The starting design is a 125-residue nanobody (VHH) against a NIPSNAP family protein from an unclassified Amycolatopsis, or possibly one domain of that protein.

Target sequence: MITCVVDYVIDPAKITEFERFAHAWMRLVAREGGAHHGYFLPAEGASDEARALFSFESLAAYEQYRALFGVDPEFIAADRIRDESGCVVRYRRTFLRPLLPDDD

Starting design: QVQLVESGGGSVQAGGSLRLSCAASGNTSSIGAMGWFRQGPGKEREGVASIILSLNKTYYTDSVKGRFTISQDNAKNTIYLQMNSLKPEDTAMYFCAGSVLKRDGSLGLYFIVYWGRGTQVTVSS

Folding the sequences together gives this model.
């Protein structure tokens, strides 16, 4: 299993658009068999930092998901929310091996 | 480098069918997914259907579900769009696109989309 962490710098004036972008993207990860662990939005401290975490079974599964970004209608629609609003200033992806608690 | 060539466009009456083809050439083994797009008169280009080639997994925009079918022939490096029950609203220039994932040590994973030149579909009432 591999986890992608996306660190966002967002425009705080565009938080509503960022939330729409986030909801669309959570659905798309689920559509492709990934597990989305949520978006985490500014609360206290920095007003422009957000984070998302999601996992796929393997890097190969992640790459199959990524292949859709430029050719799939729903992925393109989700990207347009970001691109037209300017809600994301920049972002960075990091790929990590998850070490999760044993939950009940 | 990837080149994409669409064919199969033409004129039909409403209710008719057409089959579009998109032949890929060049470094075709690097293509992970392909899709069909369309642009009607005075409209923005919109996605119609997509396919993950390795999984043969297909997706459709709502306006074409049940009427259009995307498929592939791996031996010919070709995808198809079977368009049934055509409506005047389907009139558009149809484009093929292919997505290639790249790795750059400094940029990580990114994709490049290659486009065909398009083929015209006209549906008369």
């Amino acid at each position: 299993m591999i986890t992608c962490v996306v660190d966002y710098v967002i425009d705080p004036a565009k938080i509503t658009e960022f939330e729409r972008f986030a909801h669309a993207w959570m659905r798309l990860v689920a559509r492709e068999g990934g597990a989305h662990h949520g978006y985490f939005l500014p609360a206290e401290g920095a007003s422009d930092e957000a984070r998302a975490l999601f996992s796929f079974e393997s890097l190969a599964a992640y790459e199959q998901y990524r292949a859709l970004f430029g050719v799939d209608p729903e992925f393109i629609a989700a990207d347009r929310i970001r691109d037209e609003s300017g809600c994301v200033v920049r972002y960075r992806r990091t790929f990590l091996r998850p070490l999760l608690p044993d939950d009940d | 480098q990837v080149q994409l060539v669409e064919s199969g466009g033409g004129s039909v009456q409403a209710g008719g069918s057409l089959r579009l083809s998109c032949a890929a050439s060049g470094n075709t083994s690097s293509i992970g997914a392909m899709g069909w797009f369309r642009q009607g008169p005075g409209k923005e280009r919109e996605g119609v259907a997509s396919i993950i080639l390795s999984l043969n997994k297909t997706y459709y925009t709502d306006s074409v579900k049940g009427r259009f079918t995307i498929s592939q022939d791996n031996a010919k490096n070709t995808i198809y769009l079977q368009m049934n029950s055509l409506k005047p609203e389907d009139t558009a220039m149809y484009f093929c696109a292919g997505s290639v994932l790249k790795r750059d040590g400094s940029l990580g994973l990114y994709f490049i989309v290659y486009w065909g030149r398009g083929t015209q579909v006209t549906v008369s009432s």

Both chains are numbered sequentially, with no antibody numbering scheme. The nanobody sits on the target's helix around Y62–F69 and the following G70–D72 loop. Its CDR3 covers target Y62, E63, R66, A67 and F69–V71, while CDR2 reaches R31, E32, Q64, L68 and D72. In the framework, binder F37 rests against target V71 and I76, and binder E44 forms a salt bridge with target R80.

All structures and outcomes here are computed, and none is measured in a laboratory. Each variant carries one mutation in the parent, the best design up to that point.

## Variant 1: G32→Y

Binder G32, in CDR1, grazes target A67. The G32→Y variant is predicted to engage the target far less strongly than the parent and is dropped. The model finds no reliable placement for it, perhaps because a large ring cannot fit so near the target helix.

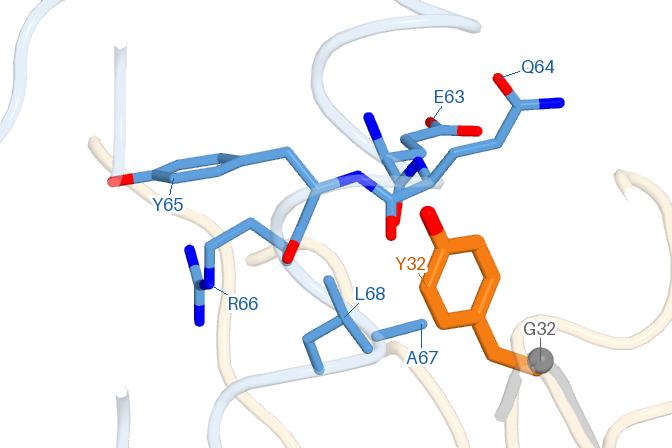
G32→Y overlaid on the parent's pose near target E63–L68, with the old side chain gray, the new one orange and target residues blue. Here and below, any dashes link polar atoms that lie close in one sampled model; some don't hold up in repeat predictions, and the text doesn't count them.

## Variant 2: R103→Q

Binder R103, in CDR3, lightly brushes target L59 and E63. For R103→Q, the computed binding verdict is neutral, and the parent stays. Glutamine makes no lasting target contact, which suggests that the arginine contributes little in this parent.

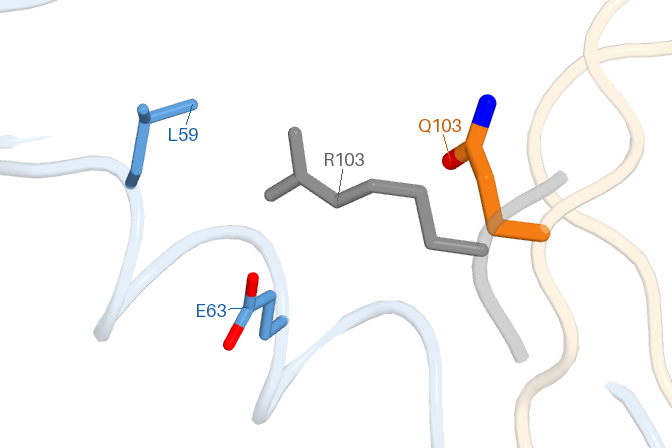
R103→Q with target L59 and E63.

## Variant 3: Y59→E

Binder Y59, in CDR2, lies against target R31, E32 and L68 and hydrogen-bonds to E32. Versus the parent, Y59→E is predicted to be the weaker binder and is not kept. Glutamate forms a salt bridge with target R31, and binder R45 gains a backbone hydrogen bond to target R80. However, the new acid sits near target E32 and E74, and binder K57 now approaches target R31. These like-charge pairs plausibly outweigh the gains.

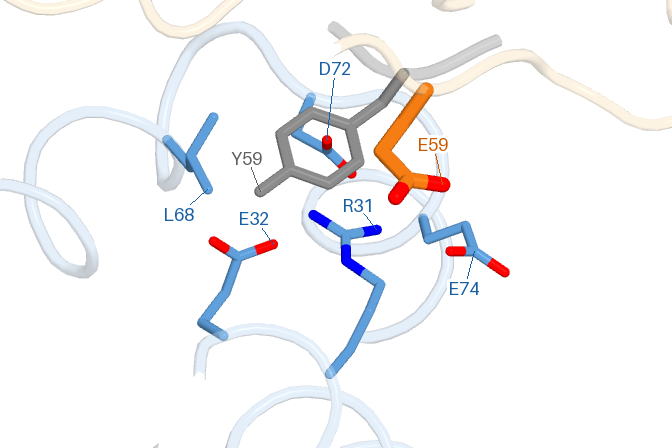
Y59→E with target R31, E32, L68, D72 and E74.

## Variant 4: L109→G

Binder L109, in CDR3, rests on target Y62 and makes a backbone hydrogen bond to R66. In silico, L109→G should leave affinity about unchanged, so the parent stands. Glycine only skims target R66, and the loop's contacts shift. Binder L101 loses target E63 and R66, binder F111 trades F69 for R66 and A67, and binder L107 reaches target F95. The gains may offset the losses.

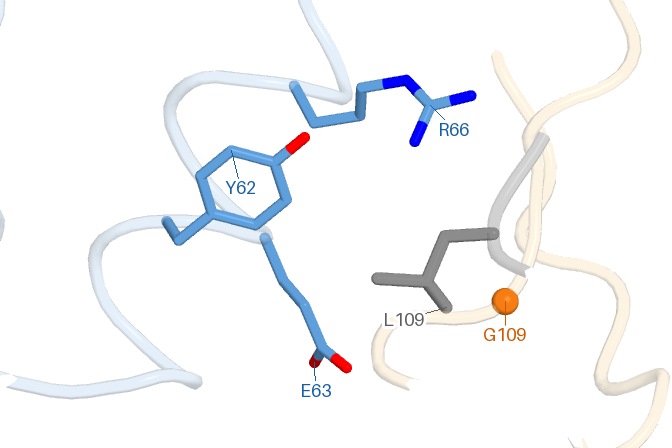
L109→G with target Y62, E63 and R66.

## Variant 5: L107→G

Binder L107, in CDR3, has no persistent target contact in the parent. The L107→G variant is predicted to engage the target more strongly and becomes the new parent. Glycine makes no lasting contact either, so the contacts do not explain the gain. Its backbone freedom may help the loop settle.

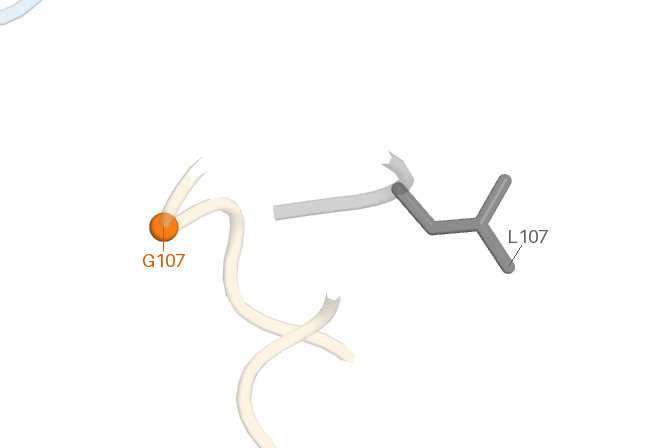
L107→G with the earlier binder overlaid on the new pose, and no target residue near enough to draw.

## Variant 6: M34→V

Binder M34, in CDR1, makes marginal contact with target V71. For M34→V, the computed binding verdict is favorable, and the mutation joins L107→G in the parent. Valine touches V71 just as lightly. This position usually points into a nanobody's core, so the benefit may come indirectly, through support of the binding loops.

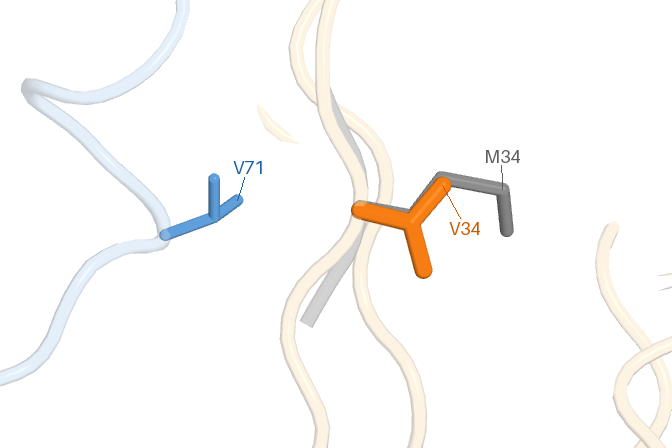
M34→V with target V71.

## Variant 7: Y59→N

Binder Y59 still contacts target R31, E32 and L68, with its hydrogen bond to E32. Y59→N is predicted to bind about as well as the parent and is not adopted. Asparagine retains only the R31 contact. As with glutamate, binder R45 gains a backbone hydrogen bond to target R80, and binder K57 nears target R31. The ring thus appears dispensable, and glutamate's cost probably lies in its charge.

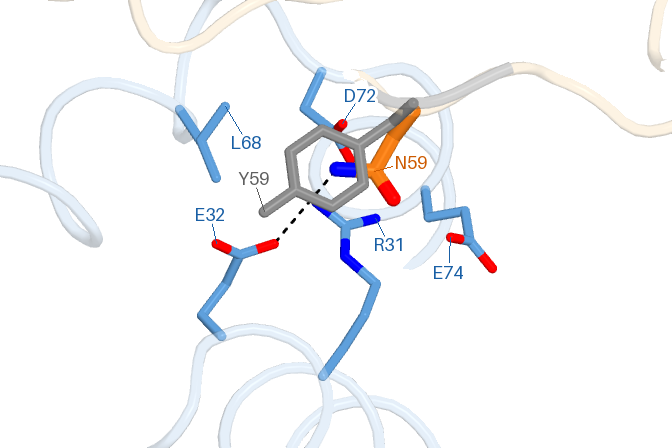
Y59→N with target R31, E32, L68, D72 and E74.

## Variant 8: L109→H

Binder L109 contributes its contact with target Y62 and its backbone bond to R66. In silico, L109→H should not appreciably alter affinity, and leucine stays. Histidine preserves both interactions, reaches target E63 and F95, and hydrogen-bonds to E63. Since neither removing the side chain nor adding contacts shifts the prediction, the position seems permissive.

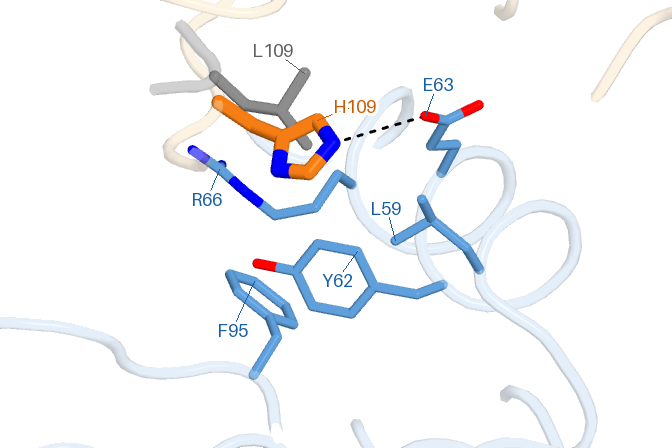
L109→H with target L59, Y62, E63, R66 and F95.

## Variant 9: Y59→L

Binder Y59 spans target L68 and the charged R31–E32 pair. The Y59→L variant is predicted to engage the target much less strongly than the parent and is discarded. No dependable pose emerges. Loss of the ring or its hydrogen bond is an insufficient explanation, given asparagine's result. A purely nonpolar side chain may simply suit these charged neighbors poorly.

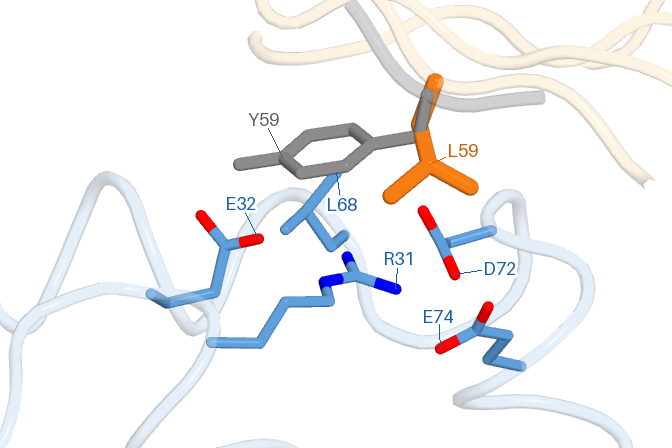
Y59→L with target R31, E32, L68, D72 and E74.

## Variant 10: I52→S

Binder I52, in CDR2, leans against target L68. For I52→S, the computed binding verdict is neutral, and the parent is retained. Serine scarcely reaches L68, and target E32 loses both its packing with binder Y59 and a salt bridge that binder K57 makes in the parent. The contacts do not explain why these losses are tolerated.

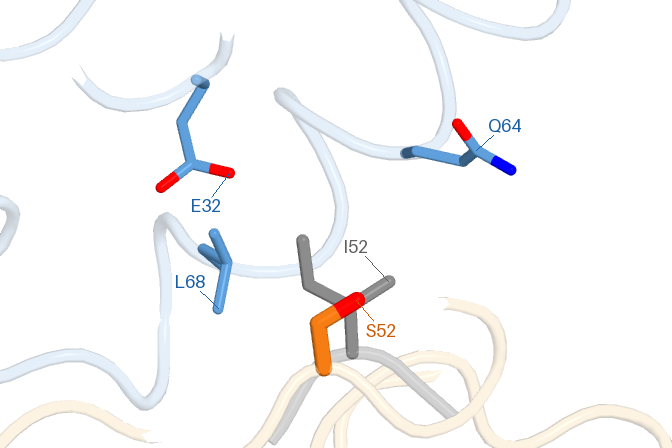
I52→S with target E32, Q64 and L68.

## Variant 11: K57→L

Binder K57, in CDR2, forms that salt bridge with target E32 and hydrogen-bonds to the backbone of target R31. Versus the parent, K57→L is predicted to be a far weaker binder and is set aside. Leucine holds no stable target contact and can supply neither interaction. Because I52→S loses the salt bridge without penalty, the backbone bond or the side chain's general polarity may matter more.

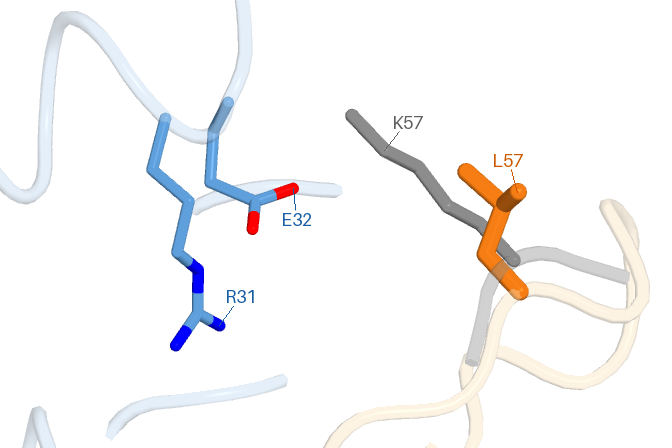
K57→L with target R31 and E32.

## Variant 12: S99→V

Binder S99, in CDR3, hydrogen-bonds to the backbone of target A67 and touches V71. In silico, S99→V should sharply lower affinity, and it is not carried forward. Valine contacts target A67, G70 and V71, and binder S50 also gains V71, but the hydrogen bond is gone. Extra packing apparently cannot compensate for leaving a backbone polar group without its partner.

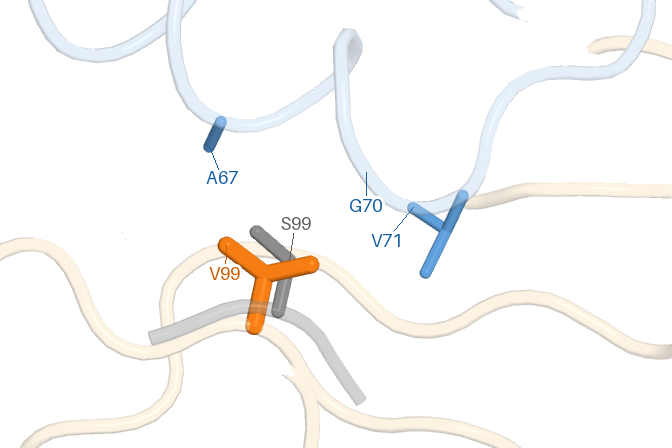
S99→V with target A67, G70 and V71.

## Variant 13: G32→T

Binder G32 lies at the edge of contact with target A67. The G32→T variant is predicted to engage the target less strongly than the parent, which keeps glycine. Threonine makes fuller contact with A67. Its penalty is milder than tyrosine's, consistent with limited space, although both could also disturb a backbone shape that glycine permits.

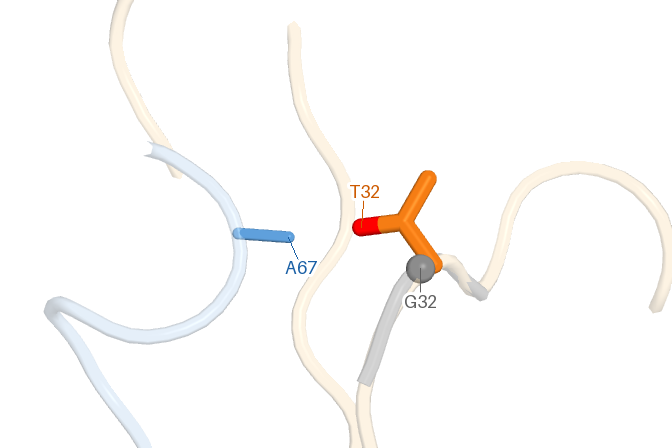
G32→T with target A67.

## Variant 14: A33→F

Binder A33, in CDR1, nestles against target A67 and L68. For A33→F, the computed binding verdict is strongly unfavorable, and alanine stays. The complex cannot be modelled with confidence. A phenyl ring probably overfills the space occupied by a methyl group.

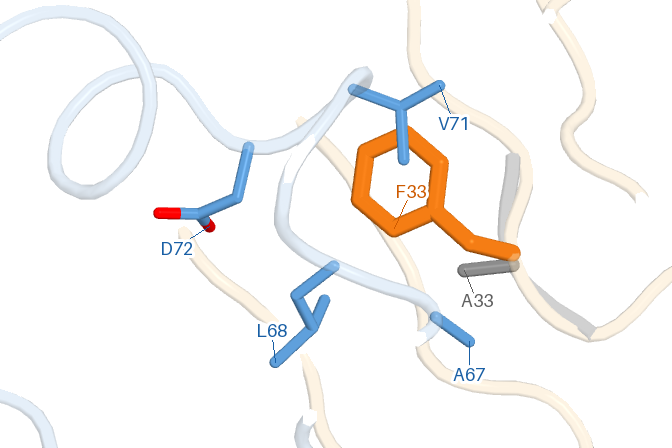
A33→F overlaid on the parent's pose, with target A67, L68, V71 and D72.

## Variant 15: S99→L

Binder S99 sits beside target V71 and bonds to the A67 backbone. Versus the parent, S99→L is predicted to be much the weaker binder and is dropped. It yields no trustworthy pose. Like valine, leucine adds bulk and removes the hydroxyl, and either change could be responsible.

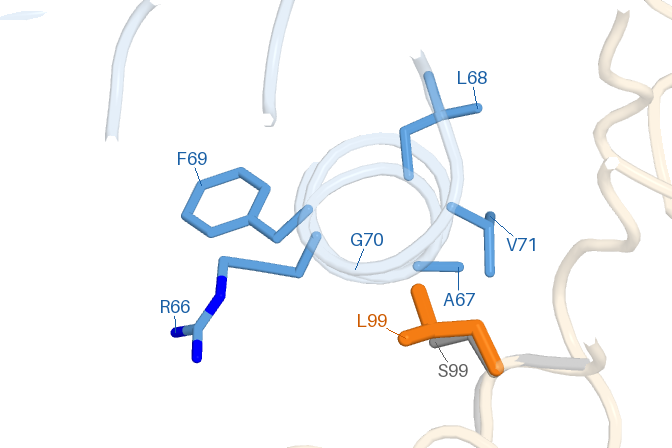
S99→L overlaid on the parent's pose, with target R66–V71.

## Variant 16: G35→D

Binder G35, in CDR1, just reaches target V71. In silico, G35→D should greatly lower affinity, and the parent is unchanged. No convincing binding mode is found. Aspartate would likely crowd a charge against nonpolar target V71 and near acidic D72.

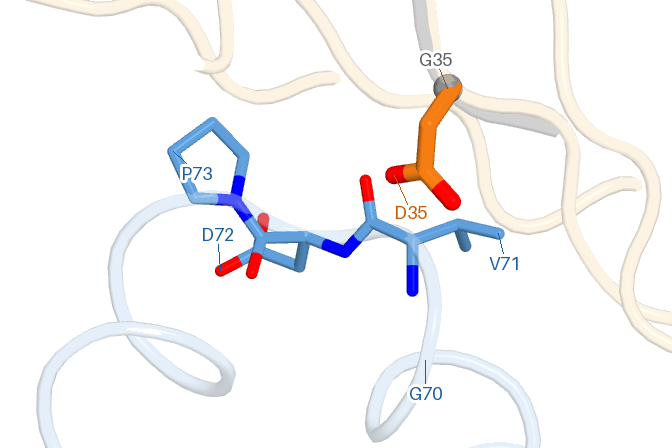
G35→D overlaid on the parent's pose, with target G70, V71, D72 and P73.

## The resulting design

The best design carries L107→G and M34→V.

Final sequence: QVQLVESGGGSVQAGGSLRLSCAASGNTSSIGAVGWFRQGPGKEREGVASIILSLNKTYYTDSVKGRFTISQDNAKNTIYLQMNSLKPEDTAMYFCAGSVLKRDGSGGLYFIVYWGRGTQVTVSS

It is predicted to bind far better than the starting design, with moderate confidence in the modelled interface. Neither mutation adds a direct contact. Elsewhere, however, binder A33 now touches target L68, K57 engages target R31 and E32, and R103 forms a salt bridge with target E63.

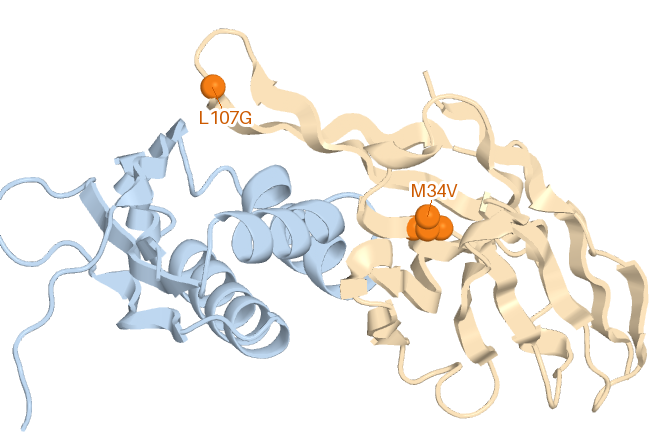
The final complex, with the target pale blue, the binder pale orange and the side chains that differ from the start as orange spheres.

## What the target asks of a binder

The predictions favor small binder residues facing target A67–V71: glycine at 32 and 35, alanine at 33, and serine at 99 to bond with the A67 backbone. Every enlargement tried at these positions lowers predicted binding, even when it adds contacts.

Facing target R31 and E32, they favor lysine at binder position 57 and an uncharged, hydrogen-bonding residue such as tyrosine or asparagine at 59. Leucine at either position and glutamate at 59 are best avoided.

Binder positions 52, 103 and 109 tolerate the substitutions tried, although 103 is tested only before its salt bridge appears. Binder F37, E44, S50, S54, L55, T61, L101, F111 and V113 keep their contacts in the final model, but their importance is untested. The predicted gains come from glycine at 107 and valine at 34, so positions with little or no target contact also deserve attention.